# Tuning a minibinder against a DinB-like protein

The target is a DinB-like domain-containing protein from Mucilaginibacter.

Target sequence: MNIASERRAIDEALNRYRRLIDDISDERFIQTPLNGGWSYAEVYDHVLKATLKASIALERCTNNVCPPTKDGPTLAGYYILLTGSFPPFKVKASPEMEADVKRIDKEEAKNLIVKVRKRIDGIVGTIKNAKPQWRYKHPRMGMLNAGQWLKFIRIHLQHHLKQLERIRESFNRN

Starting minibinder: MSKEEKELLKVIEDMMRIDNNQDEATAEERKKFKKGLRQIIKYLEGLKPDSPENEARKQNLIRIAKQLIAMVDELDKKDQ

The two are predicted to dock like this:
């Protein structure tokens, strides 16, 4: 039940990422907004690659390769998982994250969306069999099990859709 | 840990810090944040930990959440 709802919300989010690409010109896709921050391209690169990497953590929680633990989420982890949103405090990207994020083109973004769908489809069916004590560490959210990793993926995808909307609004105000 | 795992943890850590194009938190956003923290406190108070270590962890998380509410209350005073 909860897994099916999260899966559906992930699909809906990925559909919105895919449709939004068609509404953006190639020039605008890589353009830095006037108020600074990431372009569309950088947001797509970040969120889709982060989702692929989070899916690896999720998969480890579904295999018998993680030692069981009763350790759980941190306060930040509980906040995100229970409220469905990130804390509203403003932070700048770390220098490492800025260096890692790339201005991919729209074709590359479409390819990443396809890869993310295949990846999630390939692992989601095993989550119902994962034991809740099979957990993998998130450095800020703490020890998460497979269901919690899936929920985090959904929340993170939706969070960045809001960021893309703000980027679109910033361009429209000009 | 493997190179892939290190990259995974780095990217996930950066997701917690992620919104480069952020405005300062509004009074409405601060109100929602405090509401979320109160929801977490209520959830944690309902848990029955199975060890003294997990009871201490629960109480520590509740204390931190209350401290964050107090810090946000101070920010609300600065807006007045």
């Amino acid at each position: 039940m909860n897994i099916a709802s999260e899966r559906r919300a992930i699909d809906e989010a990925l559909n919105r990422y895919r449709r939004l690409i068609d509404d953006i010109s190639d020039e605008r896709f890589i353009q830095t907004p006037l108020n600074g921050g990431w372009s569309y391209a950088e947001v797509y690169d970040h969120v889709l690659k982060a989702t692929l990497k989070a899916s690896i953590a999720l998969e480890r929680c579904t295999n018998n390769v993680c030692p069981p633990t009763k350790d759980g989420p941190t306060l930040a982890g509980y906040y995100i998982l229970l409220t469905g949103s990130f804390p509203p405090f403003k932070v700048k990207a770390s220098p490492e994250m800025e260096a890692d994020v790339k201005r991919i083109d729209k074709e590359e973004a479409k390819n990443l969306i396809v890869k993310v769908r295949k990846r999630i489809d390939g692992i989601v069916g095993t989550i119902k069999n994962a034991k809740p004590q099979w957990r993998y560490k998130h450095p800020r959210m703490g020890m998460l099990n497979a269901g919690q990793w899936l929920k985090f993926i959904r929340i993170h995808l939706q969070h960045h859709l809001k960021q893309l909307e703000r980027i679109r609004e910033s361009f429209n105000r000009n | 840990m493997s190179k892939e795992e290190k990259e995974l943890l780095k990217v996930i850590e950066d997701m917690m810090r992620i919104d480069n194009n952020q405005d300062e938190a509004t009074a409405e956003e601060r109100k929602k944040f405090k509401k979320g923290l109160r929801q977490i406190i209520k959830y944690l108070e309902g848990l029955k930990p199975d060890s003294p270590e997990n009871e201490a962890r629960k109480q520590n998380l509740i204390r931190i959440a209350k401290q964050l509410i107090a810090m946000v209350d101070e920010l609300d005073k600065k807006d007045q």

All structures here are predicted, and each substitution's effect comes from comparing modelled interfaces rather than from measurement.

## The binder's first two helices and their surroundings

The first mutant changes binder Glu7 to Leu and ranks lower than the starting design, our current lead. Glu7, in helix 1, has no stable contact with the target, and with Leu the model cannot place the binder reliably. Contacts do not explain this loss.

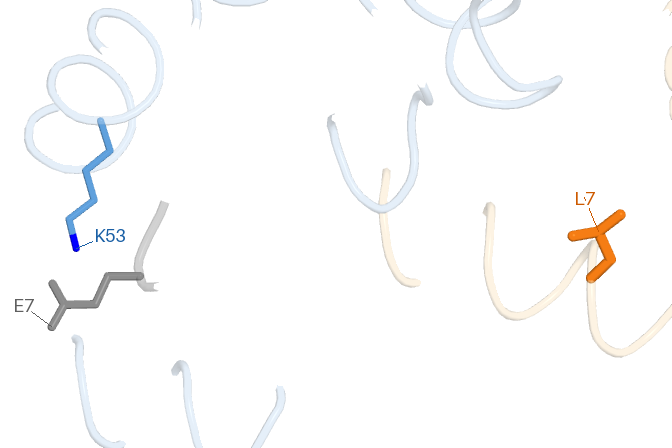
Glu7 to Leu, overlaid on the earlier pose near target Lys53, with the old side chain gray, the new one orange and target residues blue. Each close-up shows one of several predicted models, with close polar atoms joined by dashes; a bond that most other predictions lack is treated as absent in the text.

Asp14 to Lys is predicted to be deleterious. This helix 1 residue also lacks a lasting target contact, yet reversing its charge leaves the binding mode uncertain. The charge may matter even without a direct partner.

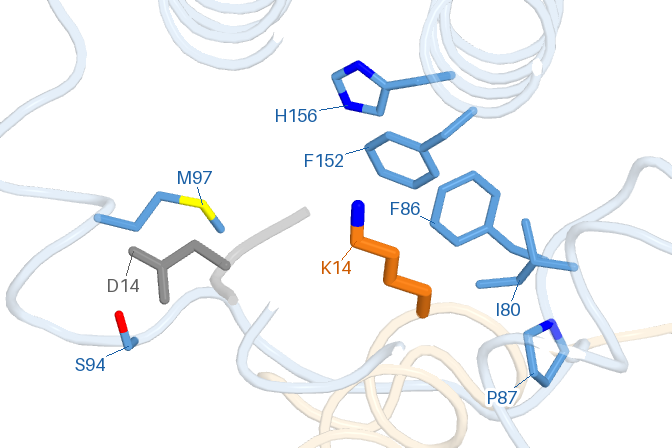
Asp14 to Lys, overlaid on the earlier pose near target Phe86, Met97 and His156.

Combining Glu7 to Tyr with Asp23 to Trp gives a predicted loss. Asp23, in helix 2, makes a backbone hydrogen bond to target Lys90 in the current lead, whereas the mutant has no dependable pose. Either aromatic replacement could be responsible.

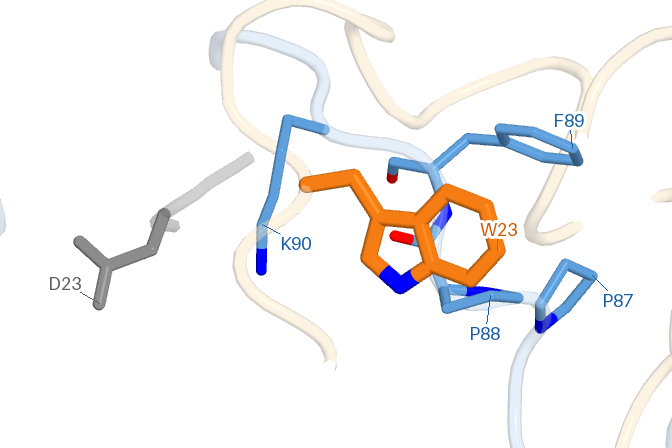
Asp23 to Trp, overlaid on the earlier pose beside target Pro87 to Lys90.

With Glu24 to Leu and Ala65 to Thr, predicted affinity is lower. Glu24 only grazes target Lys90, while Ala65, in helix 4, rests against target Leu75. A larger, more polar threonine may suit that spot poorly, but the complex is too uncertain to separate the substitutions.

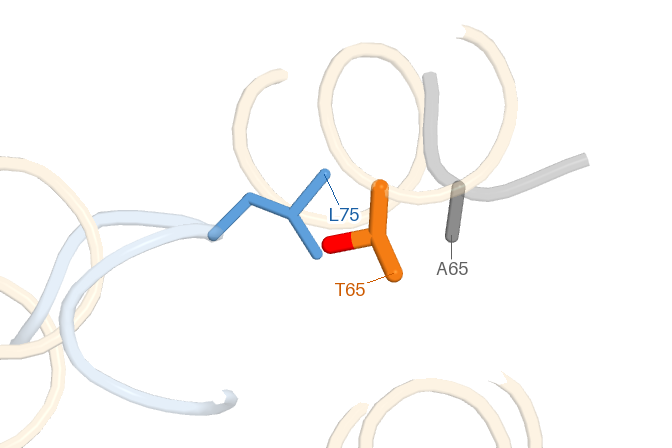
Ala65 to Thr, overlaid on the earlier pose next to target Leu75.

Gln22 to Leu together with Asp23 to Lys is predicted to be neutral. Leu22 lies against target Phe89 where Gln22 merely brushed Lys90, and position 23 loses its hydrogen bond. As the binder shifts, its Asn21 and Lys32 reach target Phe89 and Pro88, while its Ile18 and Ala65 leave Phe86 and Leu75. These exchanges seem to cancel, and the current lead stays.

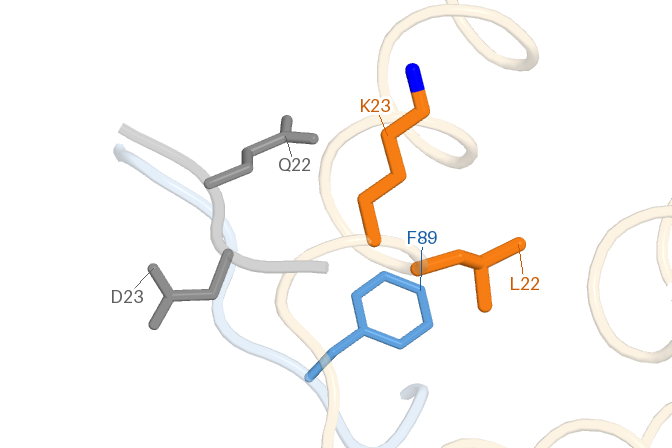
Gln22 to Leu and Asp23 to Lys near target Phe89, with the old binder overlaid on the new pose.

The mutant carrying Leu8 to Tyr and Gly36 to Val ranks lower. Leu8 makes no regular target contact, and Gly36, in helix 3, sits just within reach of target Tyr79 and Thr83. Valine may crowd them, though no clear pose emerges and Tyr8 could also contribute.

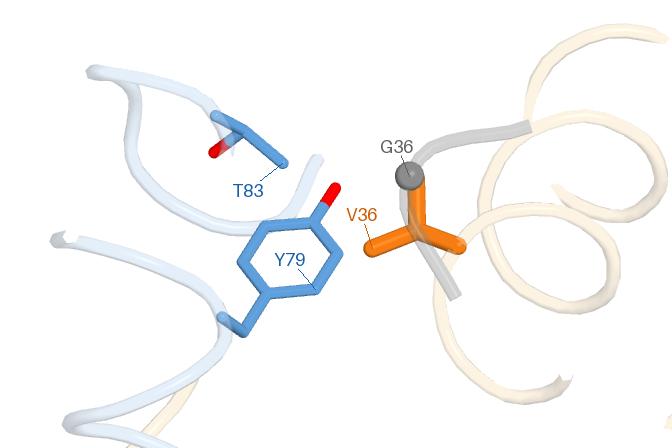
Gly36 to Val beside target Tyr79 and Thr83.

## Around the target's Phe86 to Val91 loop

Asn21 to Leu with Lys32 to Thr brings a large predicted gain. Asn21, in helix 2, had only a faint contact with target Arg166, whereas Leu21 settles against Lys90, whose long hydrocarbon stem can suit a nonpolar partner. Position 32 skims target Tyr79 both before and after. The leucine offers the more visible explanation, but neither substitution is tested alone. Both enter the current lead.

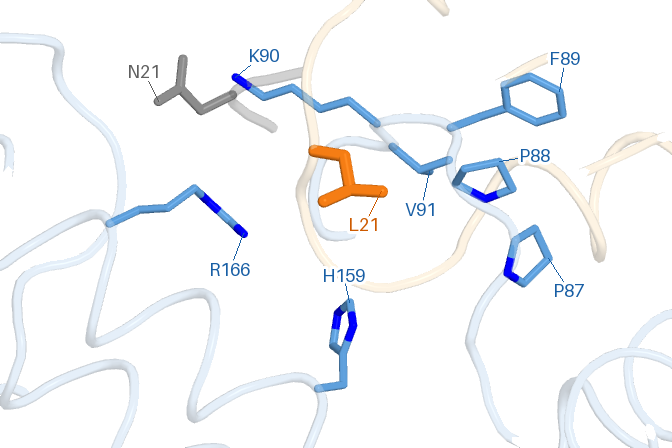
Asn21 to Leu near target Phe89, Lys90 and Arg166, with the old binder overlaid on the new pose.

Ile18 to Phe is predicted to destabilize the complex strongly. This binder loop position keeps its contact with target Phe86 and adds Arg140, but binder Leu21 loses Lys90 and binder Asp19 loses His160. The larger ring may make its new contact by displacing its neighbours.

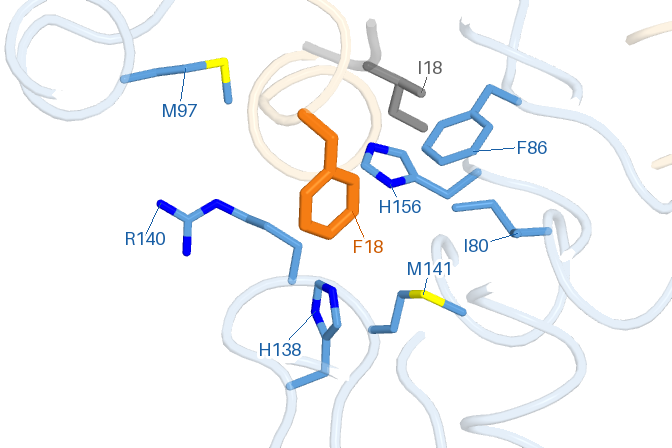
Ile18 to Phe near target Phe86 and Arg140, with the old binder overlaid on the new pose.

Val11 to Ala plus Phe33 to Leu ranks far lower. In the current lead, Val11 meets target Leu75, and Phe33 nestles among Tyr79, Pro87, Pro88 and Phe89. Both substitutions shrink hydrophobic side chains, and one removes a ring well suited to aromatic and proline neighbours. Either could account for the mutant's ill-defined pose.

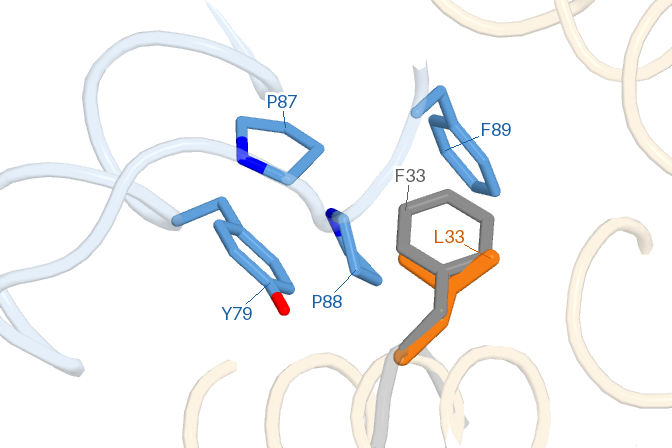
Phe33 to Leu among target Tyr79, Pro87, Pro88 and Phe89.

For Gly36 to Glu, the predicted loss is large. Glycine lightly touches target Tyr79 and Thr83, while glutamate leaves the binder without a reliable placement. Together with the earlier valine mutant, this suggests little room for a side chain here.

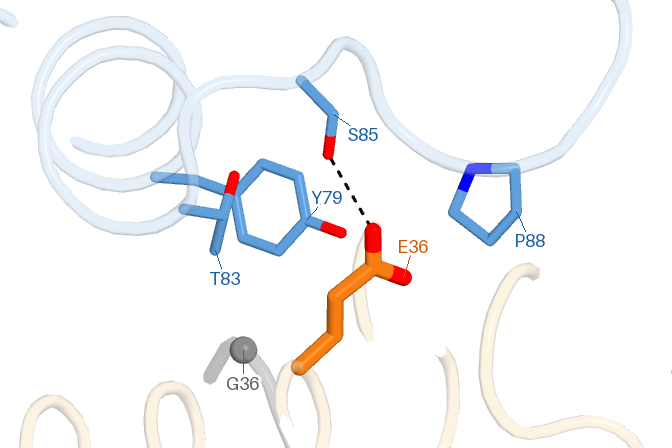
Gly36 to Glu near target Tyr79, Thr83, Ser85 and Pro88.

Changing Leu21 to Ile makes predicted affinity much lower. The leucine's fit against target Lys90 gives way to an uncertain complex. Isoleucine is similarly hydrophobic but branches closer to the backbone, so shape probably matters at this position.

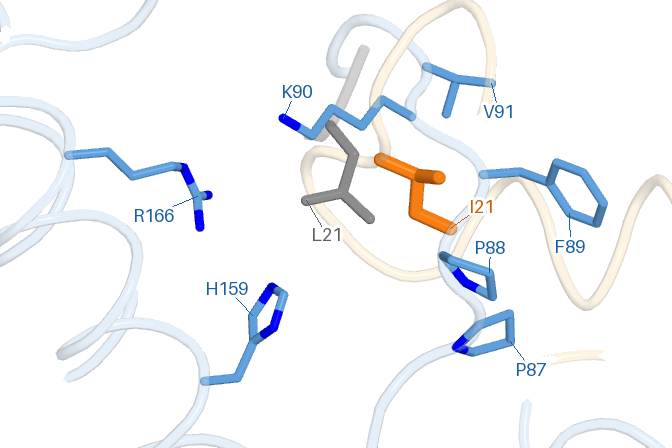
Leu21 to Ile beside target Phe89, Lys90 and Val91.

Asp14 to Met paired with Asn20 to Val is predicted to be strongly deleterious. In the current lead, Asp14 lies against target Arg140, a plausible partner for an acid, and Asn20 loosely borders Trp38, Lys90 to Ala93, and Glu98. Both polar groups disappear and the model finds no convincing pose, so neither substitution can be singled out.

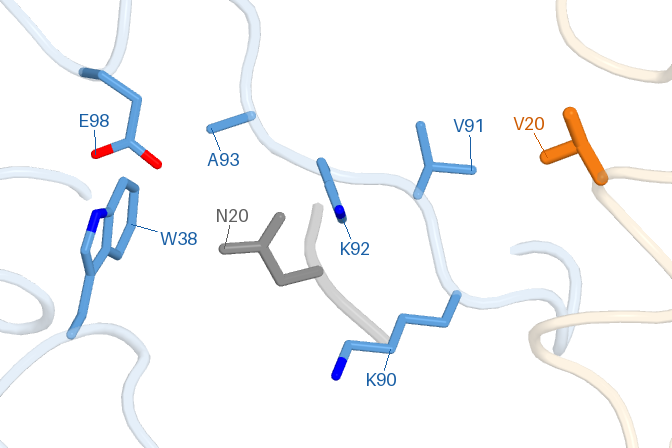
Asn20 to Val, overlaid on the earlier pose near target Trp38, Lys90 to Ala93, and Glu98.

## The target's Lys70 to Thr83 stretch

Ile64 to Gln ranks higher and is carried forward. In binder helix 4, Ile64 presses against target Leu75, which Gln64 hardly reaches. Elsewhere, binder Glu29, Thr32 and Leu61 gain contacts with target Phe89, Pro88 and Thr74, respectively, while binder Ile18 leaves Phe86. Giving up one hydrophobic contact may let the rest of the interface settle better.

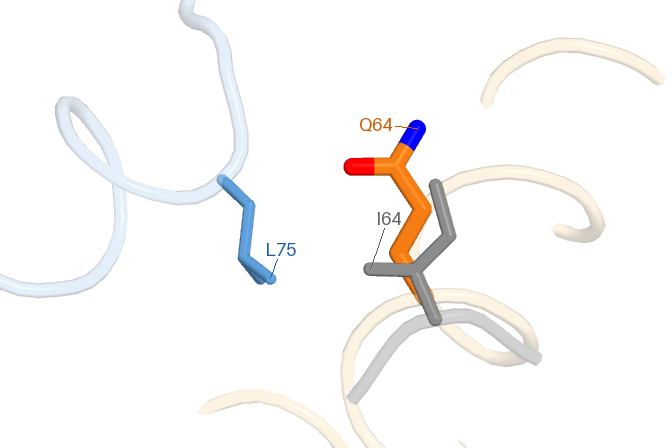
Ile64 to Gln next to target Leu75.

Glu28 to Ala with Asn54 to Glu is predicted to stabilize the complex, and both join the current lead. Position 28 has no persistent target contact in either form. The pose shifts, and Glu54 lies against target Lys70, which Asn54 only grazed. A longer, negatively charged side chain plausibly suits that lysine, although no salt bridge is seen and Ala28 may contribute too.

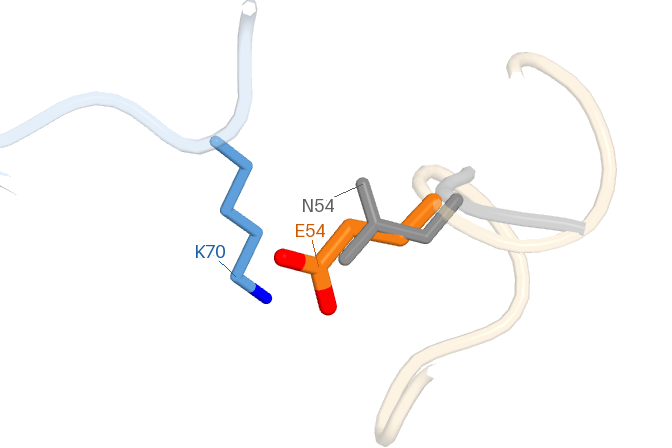
Asn54 to Glu beside target Lys70.

Met15 to Trp and Ile40 to Phe together produce a large predicted loss. Met15 contacts target Ala76 and Tyr79, and Ile40 fits among Leu75, Tyr78, Tyr79 and Leu82. Bulky rings may overfill these occupied sites, but the mutant's placement is too doubtful to tell which is at fault.

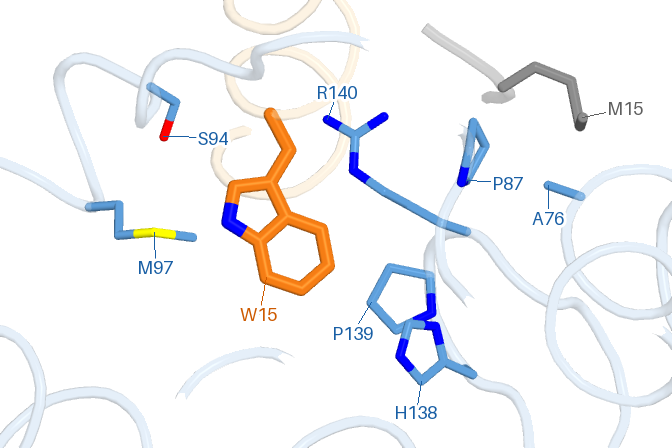
Met15 to Trp, overlaid on the earlier pose near target Ala76, Pro87 and Met97.

Glu29 to Gln with Gln39 to Leu leaves predicted affinity about the same. Gln29 stays against target Pro88 and gains a hydrogen bond to its backbone, but loses Phe89. Leu39 keeps the contact with target Thr83 and swaps a hydrogen bond to the Leu82 backbone for nonpolar contact with that residue. These helix 3 trades may offset each other, and neither is kept.

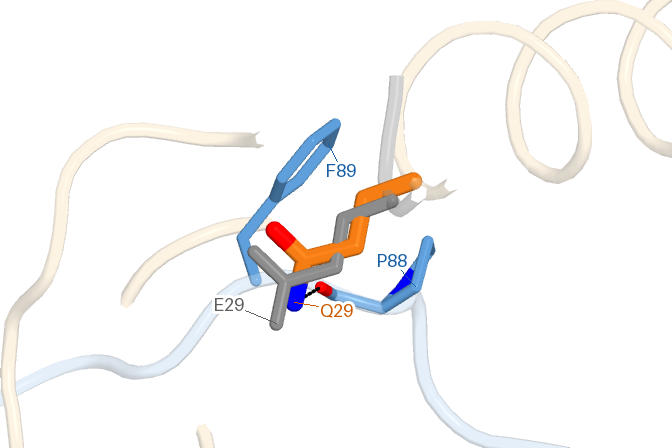
Glu29 to Gln beside target Pro88 and Phe89.

## The interface as a whole

The best design carries Asn21 to Leu, Glu28 to Ala, Lys32 to Thr, Asn54 to Glu and Ile64 to Gln. It ranks far higher than the start, and its interface is predicted with confidence.

Final minibinder: MSKEEKELLKVIEDMMRIDNLQDEATAAERKTFKKGLRQIIKYLEGLKPDSPEEEARKQNLIRQAKQLIAMVDELDKKDQ

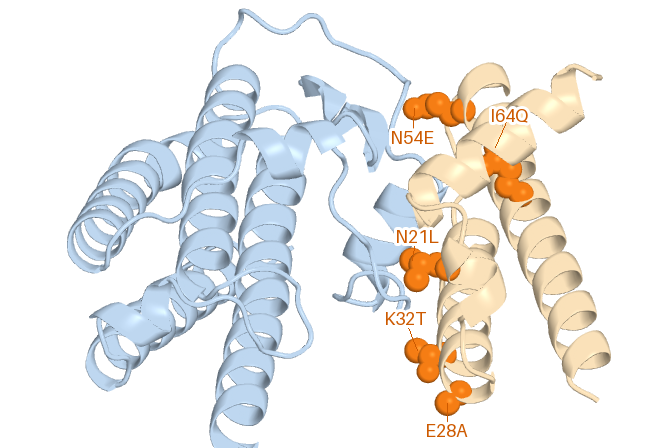
The final complex, with the target pale blue, the binder pale orange and side chains that differ from the start as orange spheres.

The predictions favor close-fitting hydrophobic cover of two target regions. On the helix bearing Leu75, Tyr78, Tyr79 and Leu82, the binder uses Val11, Met15, Leu37, Ile40, Tyr43, Leu44, Leu61 and Ala65. On the loop from Pro87 to Val91, it uses the ring of Phe33 and the side chain of Leu21, supported by Met16, Ala25, Glu29 and Thr32.

At the edges, the favored design is polar. Binder Glu54 meets target Lys70, and binder Arg57 forms a salt bridge with Asp71 and hydrogen bonds to the backbone of Gly72 and Pro73. Glutamine is preferred over isoleucine at binder position 64, while positions 29 and 39 tolerate the paired change tried.

The predictions also favor keeping binder Gly36, Glu7 and Asp14, and avoiding isoleucine at 21 or phenylalanine at 18. With less certainty, since the substitutions came in pairs, they argue against shrinking positions 11 and 33 or enlarging 15 and 40. Throughout, the modelled fit of a side chain appears to count for more than added bulk or hydrophobicity.